# Binder design against a putative Micrococcaceae DNA ligase

The target is a putative DNA ligase from Micrococcaceae.

Target sequence: MDESIPRALQPPVAVALAKLVRTFPGPRALPGGLWAEPKWDGYRTVALVEPAGVTLWSRQGKELTRILPDLVSAMEAQVPPGVVLDGEAVIWNGDRLDFEALQRRMVTSKAALPALVQELPASFAAFDVLAVAGQDIRDVPFSGRRKLLEELARDWTAPLNLSPATTDMDLAKDWLKDLSATGVEGLVFKGASQPYEGSRS

Starting minibinder: MTFEELFDEAMEYIREYLEENGGISRIEFMAATVELYFERLEEQEEEDDEEEDYPDYWYLYFPGSEDSDDDDYEEYYDR

Folding the sequences together gives this model.
């Protein structure tokens, strides 16, 4: 059961990307019906949870593990081996997202980093799962991957968080209003029946 | 049957099996569900399993949010 991550999911992972839209989409705009999630303001982060340890990666394949030791420790404690998570690493400063604090971690020396981590700890907002028990599940529809992610996250404690997602577009419109003050950038929309597809063209 | 319905049926089948035969761990439940889903999908999809070009996900910005993304920029273009 202690599964290695499949080679196709080793970095760089081709992450799913989103297109900009200018208006709130209709409920049938994406396959299988529309889901909405917050668009977090941080680093897109793919987490590989392997028997040997956890590594964290940007969408370009840059290793983020060193600058997110708080998230590494949390994932080692709370995520079983053989899992690949897709999410956003963020830092809260009070009640607002602080992207500059992430940038500061990136350029801070190894010796100075622990103080920054303690001053402004990171959080991880997980919004997808790409492997469980060493099986690549990118071909499972989003609604199924979401259900598996919810099972994984059932007992998570900070700094691991399940990113909220809803099929209620009235609630999503409320999020558009209510989350802007926190520094959330907007919303991401996904179709319930979509597989996870990495970037193309 | 839609992909979602097929996945949901696989998950429910495994859940009911566990209730009748003694539970297994959460990760084993998930792995069994995935395995059953792909098995049943293969039986169902012999002709039309093609990866159609699914649309990318979409996103909608709040005003001013674009100014804060200068490193891990997710650039997209309309086609």
């Amino acid at each position: 059961m202690d599964e290695s991550i499949p080679r196709a999911l080793q970095p760089p992972v081709a992450v799913a990307l989103a297109k900009l839209v200018r208006t709130f989409p209709g409920p049938r705009a994406l396959p299988g019906g529309l889901w909405a999630e917050p668009k977090w303001d941080g680093y897109r982060t793919v987490a590989l949870v392997e028997p040997a340890g956890v590594t964290l990666w940007s969408r370009q394949g840059k290793e983020l593990t060193r600058i997110l030791p708080d998230l590494v420790s949390a994932m080692e404690a709370q995520v079983p081996p053989g899992v690949v998570l897709d999410g956003e690493a963020v830092i809260w400063n009070g009640d607002r997202l602080d992207f500059e604090a992430l940038q500061r971690r990136m350029v801070t020396s190894k010796a100075a980093l622990p103080a920054l981590v303690q001053e402004l700890p990171a959080s991880f907002a997980a919004f997808d799962v790409l492997a469980v028990a060493g099986q690549d599940i990118r071909d499972v529809p989003f609604s199924g991957r979401r259900k598996l992610l919810e099972e994984l996250a059932r007992d998570w404690t900070a700094p691991l968080n399940l990113s909220p997602a809803t099929t209620d577009m009235d609630l999503a419109k409320d999020w558009l209003k209510d989350l802007s003050a926190t520094g959330v950038e907007g919303l991401v929309f996904k179709g319930a029946s979509q597989p996870y597809e990495g970037s193309r063209s | 049957m839609t992909f979602e319905e097929l996945f949901d049926e696989a998950m429910e089948y495994i859940r009911e099996y566990l209730e009748e035969n003694g539970g297994i761990s959460r990760i084993e439940f998930m792995a069994a569900t995935v395995e059953l889903y792909f098995e049943r999908l293969e039986e169902q999809e012999e002709e039309d399993d093609e990866e159609e070009d699914y649309p990318d996900y979409w996103y909608l910005y709040f005003p001013g949010s674009e100014d804060s993304d200068d490193d891990d920029y997710e650039e997209y273009y309309d086609r």

Every structure and every effect on binding described here is a computational prediction, not a measurement.

## The binder's loops and first helix

The starting minibinder is the first parent sequence. Its loop residue D71 makes no lasting contact with the target. What does a swap of D to A at position 71 do?

Prediction: The candidate ranks about the same, and the parent sequence stays. A71 is also out of contact, which probably explains why removing the charge matters little.

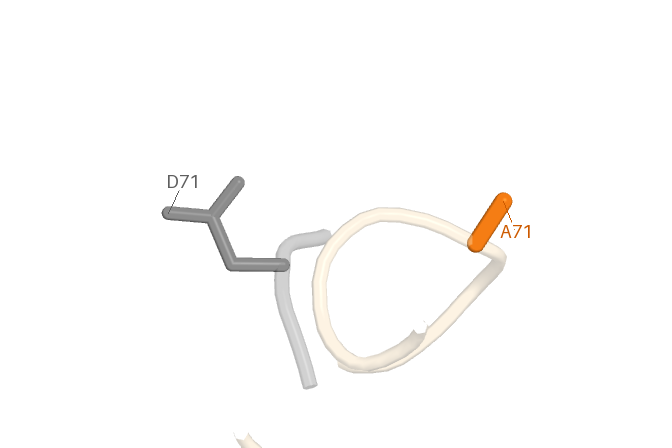
D to A at binder position 71, with the old binder overlaid on the new pose; old side chains are gray, new ones orange and target residues blue, though none is near enough to draw here. Throughout, dashed lines are the polar contacts of just the one model drawn; the discussion ignores those that don't recur across predictions.

In the binder's first helix, E4 rests against target A192 and S193. How does a candidate with E to Y at position 4 fare?

Prediction: It is predicted to bind worse and is set aside. Y4 only grazes target G32, P141, S143 and A192, and binder R15 loses its salt bridge to target E151. The rigid ring may fit this surface less well than a flexible glutamate.

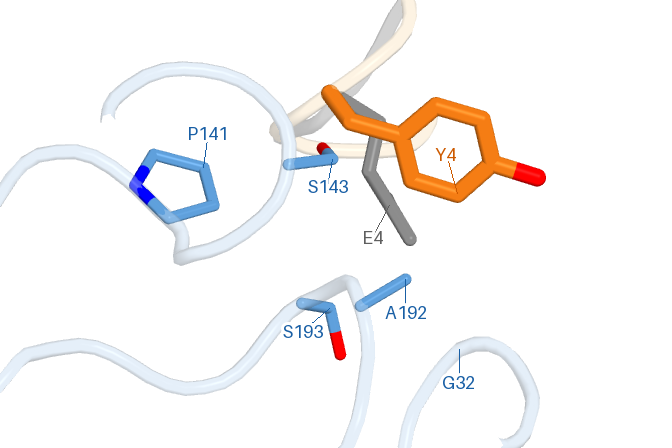
E to Y at binder position 4, beside target P141, A192 and S193.

Binder loop residue D56 lies against target K19 and forms a salt bridge with target R200. What follows from D to G at position 56?

Prediction: Predicted binding is improved, and this candidate becomes the parent sequence. G56 merely brushes target E197, but the pose shifts. Binder E4 gains a hydrogen bond to target S193, while binder Y54 and Y57 change partners. Glycine permits unusual backbone angles, so it may let the loop settle in a way that outweighs the lost salt bridge.

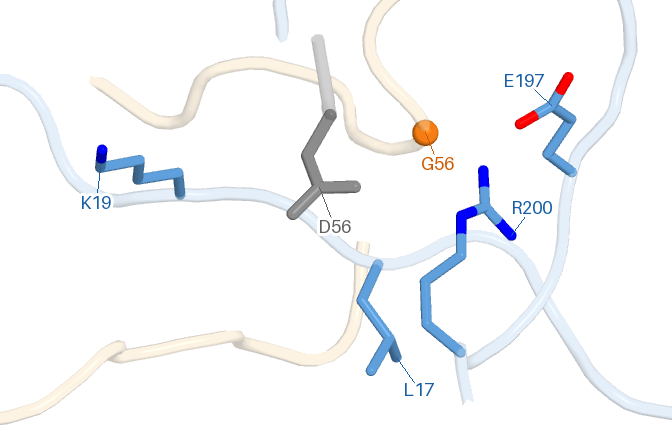
D to G at binder position 56, with target K19, E197 and R200.

E46, in a binder loop, has no regular partner on the target. Does E to G at position 46 matter?

Prediction: Predicted binding is essentially unchanged, and the swap is not kept. G46 also stays clear of the target, so neither charge nor flexibility seems important here.

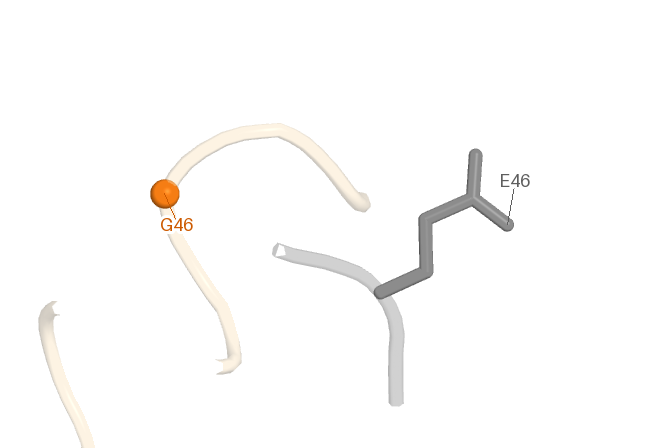
E to G at binder position 46, with the old binder overlaid on the new pose and no target residue near enough to draw.

Binder Y57 touches target K19, and its backbone hydrogen-bonds to target Q194. What happens with Y to E at position 57?

Prediction: The candidate ranks roughly level with the parent sequence, which is retained. E57 loses the K19 contact but keeps the hydrogen bond, suggesting that the ring contributes little.

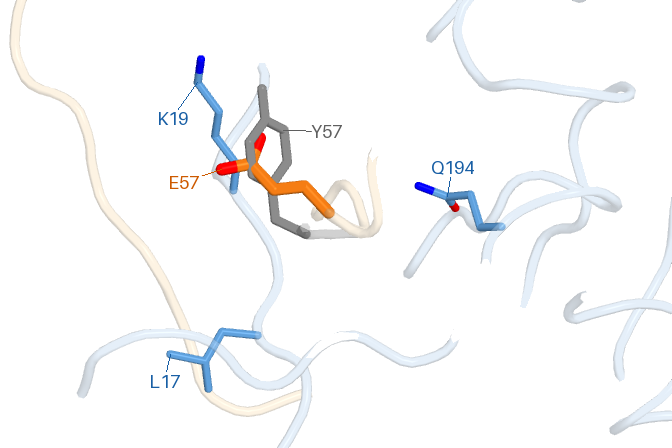
Y to E at binder position 57, near target L17, K19 and Q194.

## The binder's tail

Just beyond the binder's strand, F62 lies against target L20, E185 and G186. How does F to L at position 62 compare?

Prediction: It ranks about the same and is not carried forward. Of those target residues, L62 reaches only L20. A smaller hydrophobic side chain appears sufficient.

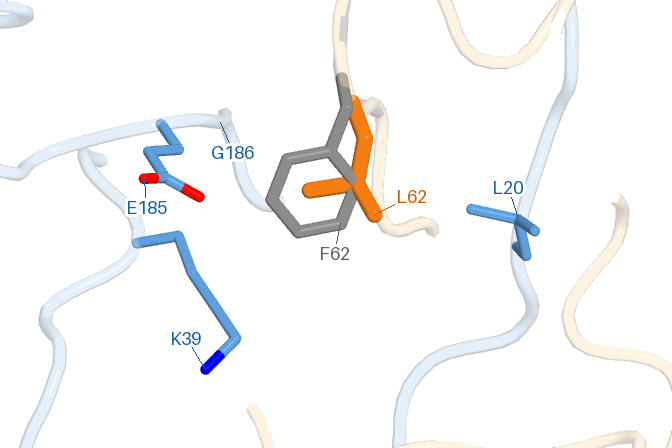
F to L at binder position 62, with target L20, E185 and G186.

Binder R79 forms a salt bridge with target E37, hydrogen-bonds with target P38 and K39, and touches target R44, F127 and V188. It also sits near the positive charge of target K190. What does R to I at position 79 do?

Prediction: Predicted binding hardly changes, so R79 stays. I79 retains only the hydrophobic contacts with F127 and V188. Relief from charge repulsion may offset the lost polar interactions.

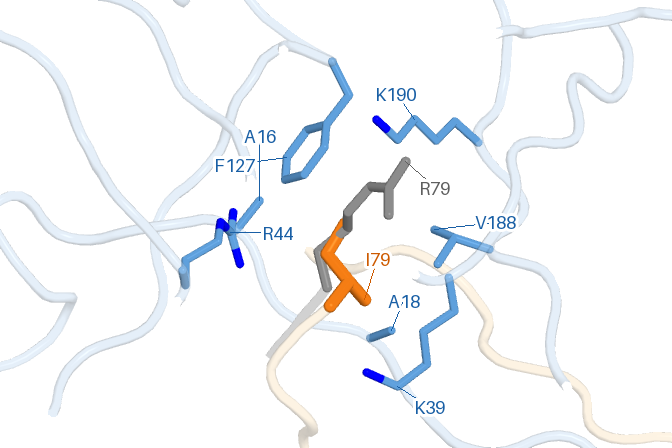
R to I at binder position 79, among target R44, F127, V188 and K190.

Binder Y77 leans on target L20 and pairs its backbone with that of target A18. What is the effect of Y to I at position 77?

Prediction: The ranking is much the same, and the parent sequence stands. I77 preserves both interactions, so the aromatic ring looks dispensable.

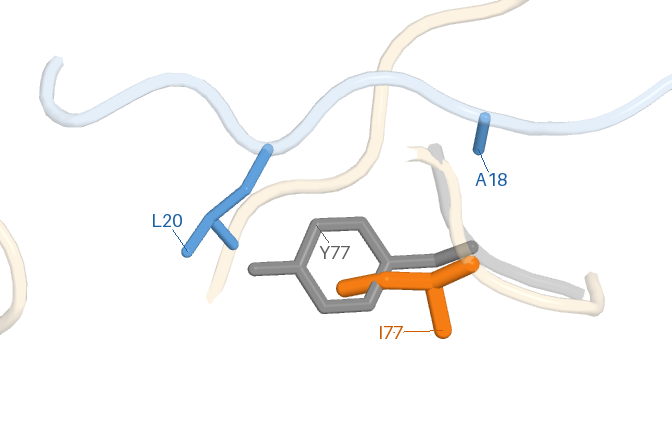
Y to I at binder position 77, beside target A18 and L20.

## The binder's helices

L18 belongs to the binder's first helix and has no persistent target contact. How does L to A at position 18 turn out?

Prediction: The candidate ranks better and becomes the parent sequence. Binder A18 is likewise out of contact. Binder I27 trades target A133 for target M1, and the salt bridge from binder R15 to target E151 disappears. These contacts do not clearly explain the gain, though a smaller side chain might let the helices settle differently.

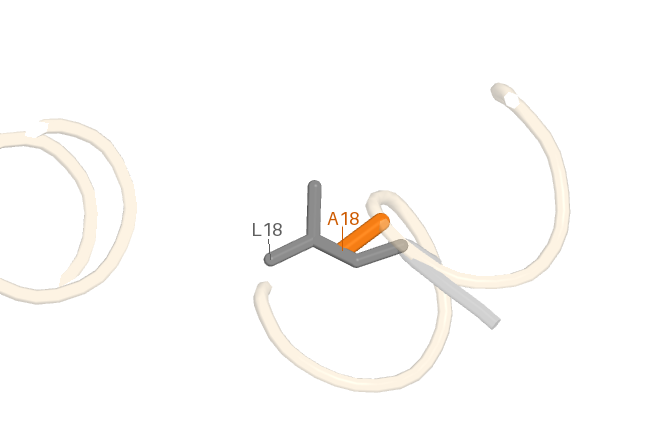
L to A at binder position 18, with no target residue close enough to show.

In the binder's second helix, E28 touches target M1. What comes of E to S at position 28?

Prediction: Predicted binding is greatly reduced, and the swap is dropped. S28 has no lasting target contact, binder I27 picks up target V132 and A133, and binder E4 switches its hydrogen bond from target S193 to S143. The contacts alone do not explain so large a loss. Serine favors helices less than glutamate does and may unsettle this one.

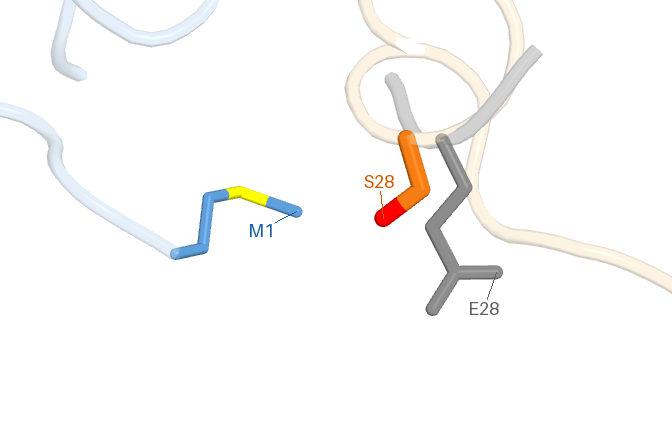
E to S at binder position 28, next to target M1.

## The strand and the loop leading into it

Binder strand residue Y59 contacts target K19, V21, A29, L30 and F189. Its backbone hydrogen-bonds to that of F189, a role binder W58 holds in the starting design. What does Y to F at position 59 change?

Prediction: The candidate is predicted to bind about as well, and Y59 remains. F59 keeps the backbone pairing and hydrophobic neighbors, exchanging target K19 for P25. The hydroxyl seems unnecessary on this largely nonpolar patch.

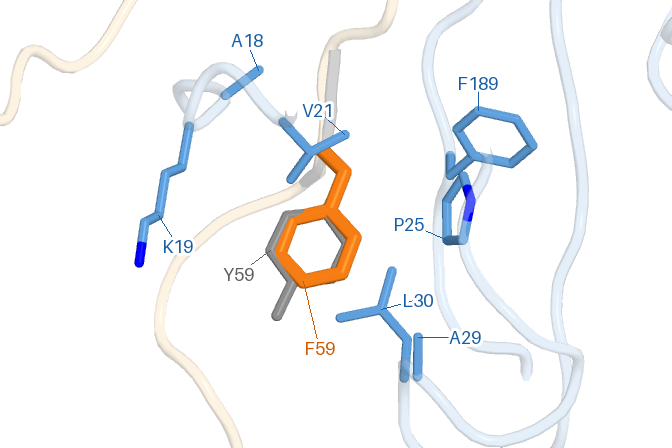
Y to F at binder position 59, among target V21, P25, A29, L30 and F189.

Binder Y57 still meets target K19 and bonds through its backbone to target Q194. How does Y to I at position 57 fare?

Prediction: It ranks about level, leaving the parent sequence in place. Like glutamate, isoleucine keeps the Q194 bond and gives up K19. That such different residues perform alike suggests this position works mainly through its backbone.

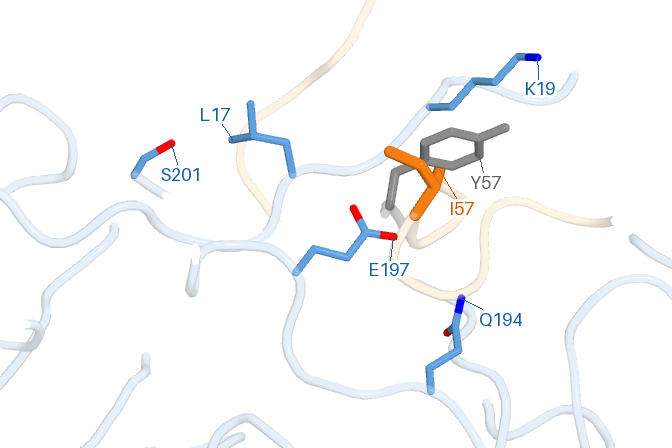
Y to I at binder position 57, near target K19, Q194 and E197.

## The surfaces around target P141 and P31

Y37, on the binder's second helix, sits against target V140 and P141. What happens with Y to W at position 37?

Prediction: This candidate ranks far worse and is discarded. W37 touches only P141. In the neighboring helix, binder F3 moves from P141 to target V140, G144 and L148, binder F7 loses V140, and binder E4 loses its hydrogen bond to target S193. The larger ring probably disturbs how the helices share this patch.

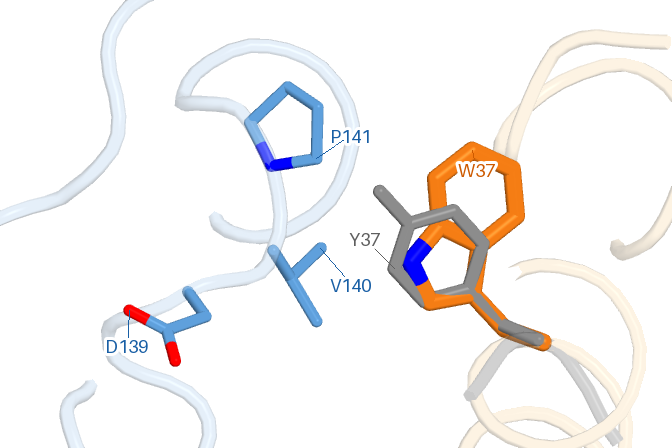
Y to W at binder position 37, beside target D139, V140 and P141.

Binder loop residue P55 rests on target P31 and makes a backbone hydrogen bond to target Q194. Does P to F at position 55 alter the ranking?

Prediction: There is no clear change, and P55 is retained. F55 makes the same contacts, so proline's rigidity appears unnecessary. Binder E28 also loses target M1, which suggests that this contact alone does not account for the serine result at position 28.

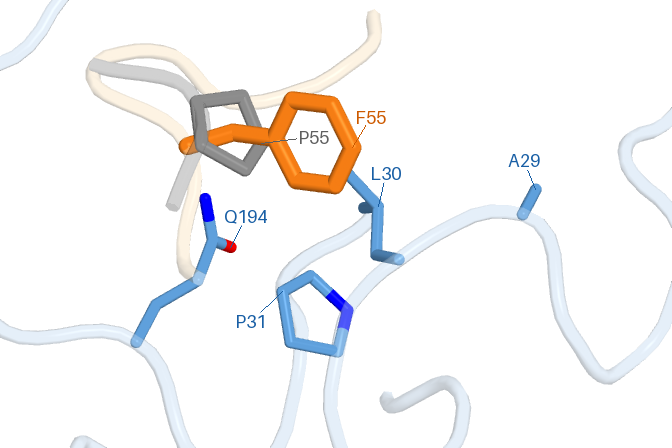
P to F at binder position 55, with target P31 and Q194.

From the binder's first helix, F7 nestles against target V140, G144 and L148. How does F to W at position 7 compare?

Prediction: Predicted binding is reduced, so F7 stays. W7 reaches the same target residues, and the contacts give no clear cause. The bulkier ring may fit less comfortably against the target helix at G144.

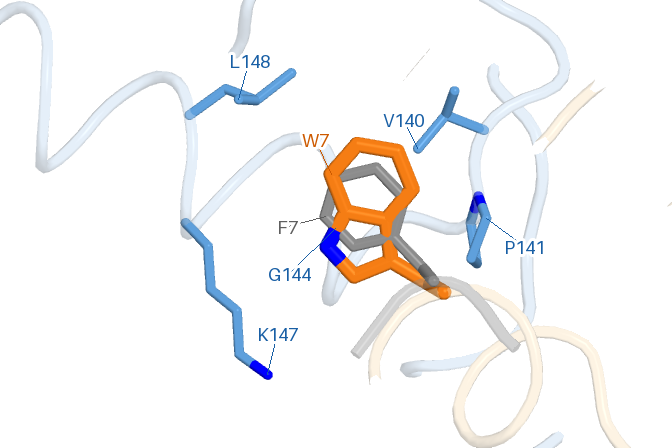
F to W at binder position 7, against target V140, G144 and L148.

One helical turn away, binder F3 touches target P141. What results from F to R at position 3?

Prediction: The candidate is predicted to bind better and takes over as the parent sequence. R3 still lies against P141. Binder M30 regains target E151, but it also does so with tryptophan at position 7, making that a weak explanation. Arginine may suit a site near the acidic target D139, although no salt bridge is modelled.

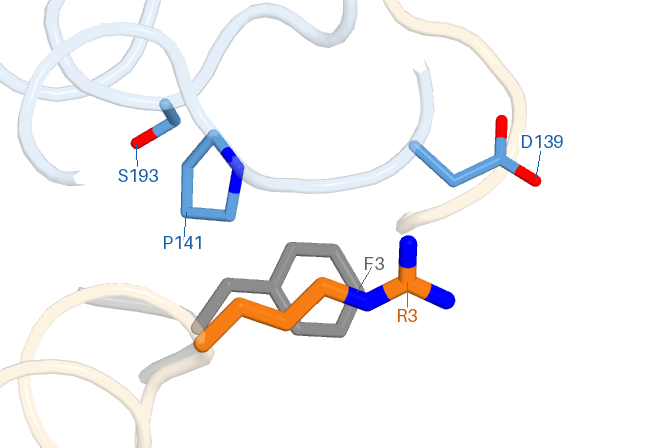
F to R at binder position 3, near target D139, P141 and S193.

## The tail along target L17 to L20

Binder Y77 retains its contact with target L20 and its backbone bond to target A18. What does Y to L at position 77 do?

Prediction: Predicted binding is about the same, and the swap is not adopted. L77 only skims target L17 and A18, and binder D78 no longer rests against target R59. As with isoleucine, the tail seems able to spare this ring.

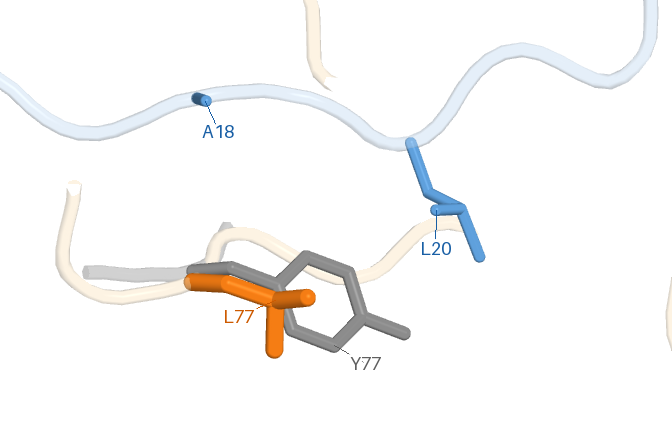
Y to L at binder position 77, beside target A18 and L20.

Next door, binder Y76 lies against target L17 and K19. How does Y to F at position 76 fare?

Prediction: The candidate ranks about even with the parent sequence, which stays. F76 holds the same contacts, so the hydroxyl probably adds little.

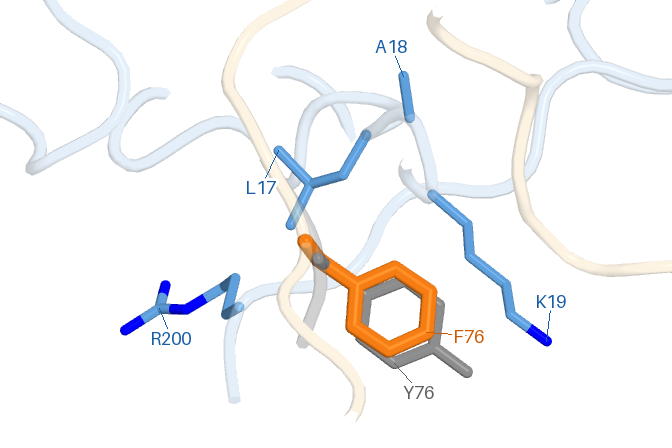
Y to F at binder position 76, with target L17, K19 and R200.

## The whole interface

The best design carries D to G at position 56, L to A at position 18 and F to R at position 3. It ranks far better than the start, and its interface is predicted with confidence.

Best sequence: MTREELFDEAMEYIREYAEENGGISRIEFMAATVELYFERLEEQEEEDDEEEDYPGYWYLYFPGSEDSDDDDYEEYYDR

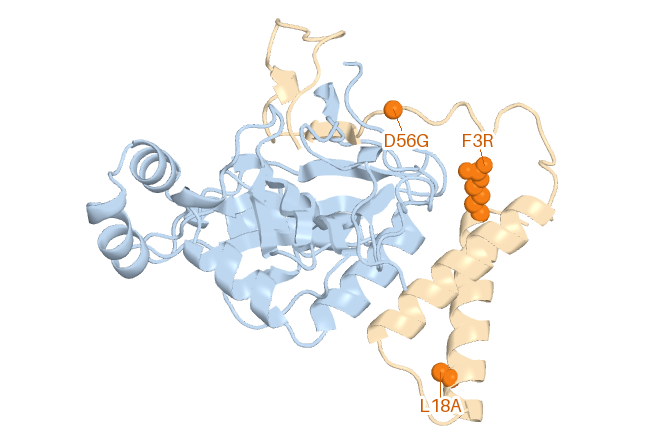
The final complex, with the target pale blue, the binder pale orange and side chains that differ from the start as orange spheres.

The predictions favor helices that fit closely over target V140, P141, G144 and L148, with phenylalanine at binder position 7 and tyrosine at 37. Around these rings they prefer arginine at position 3 and glutamate at 4, the latter hydrogen-bonding to target S193. They also favor glutamate at binder position 28, alanine at 18 and glycine at 56, perhaps for their effects on the binder's shape.

In the model, binder strand residues W58 to Y61 pair with the target's backbone and bring large hydrophobic side chains to it. Only position 59 is varied, and it accepts tyrosine or phenylalanine. Binder M30 adds hydrophobic contact, while binder D8 and R26 form salt bridges with target K147 and D155, respectively, though no swap probes these roles. Binder positions 55, 57, 62, 76, 77 and 79 tolerate the swaps tried without a clear gain.

For predicted binding, the swaps to avoid all lie in the binder's helices: tryptophan at 7, tyrosine at 4 and, above all, tryptophan at 37 or serine at 28.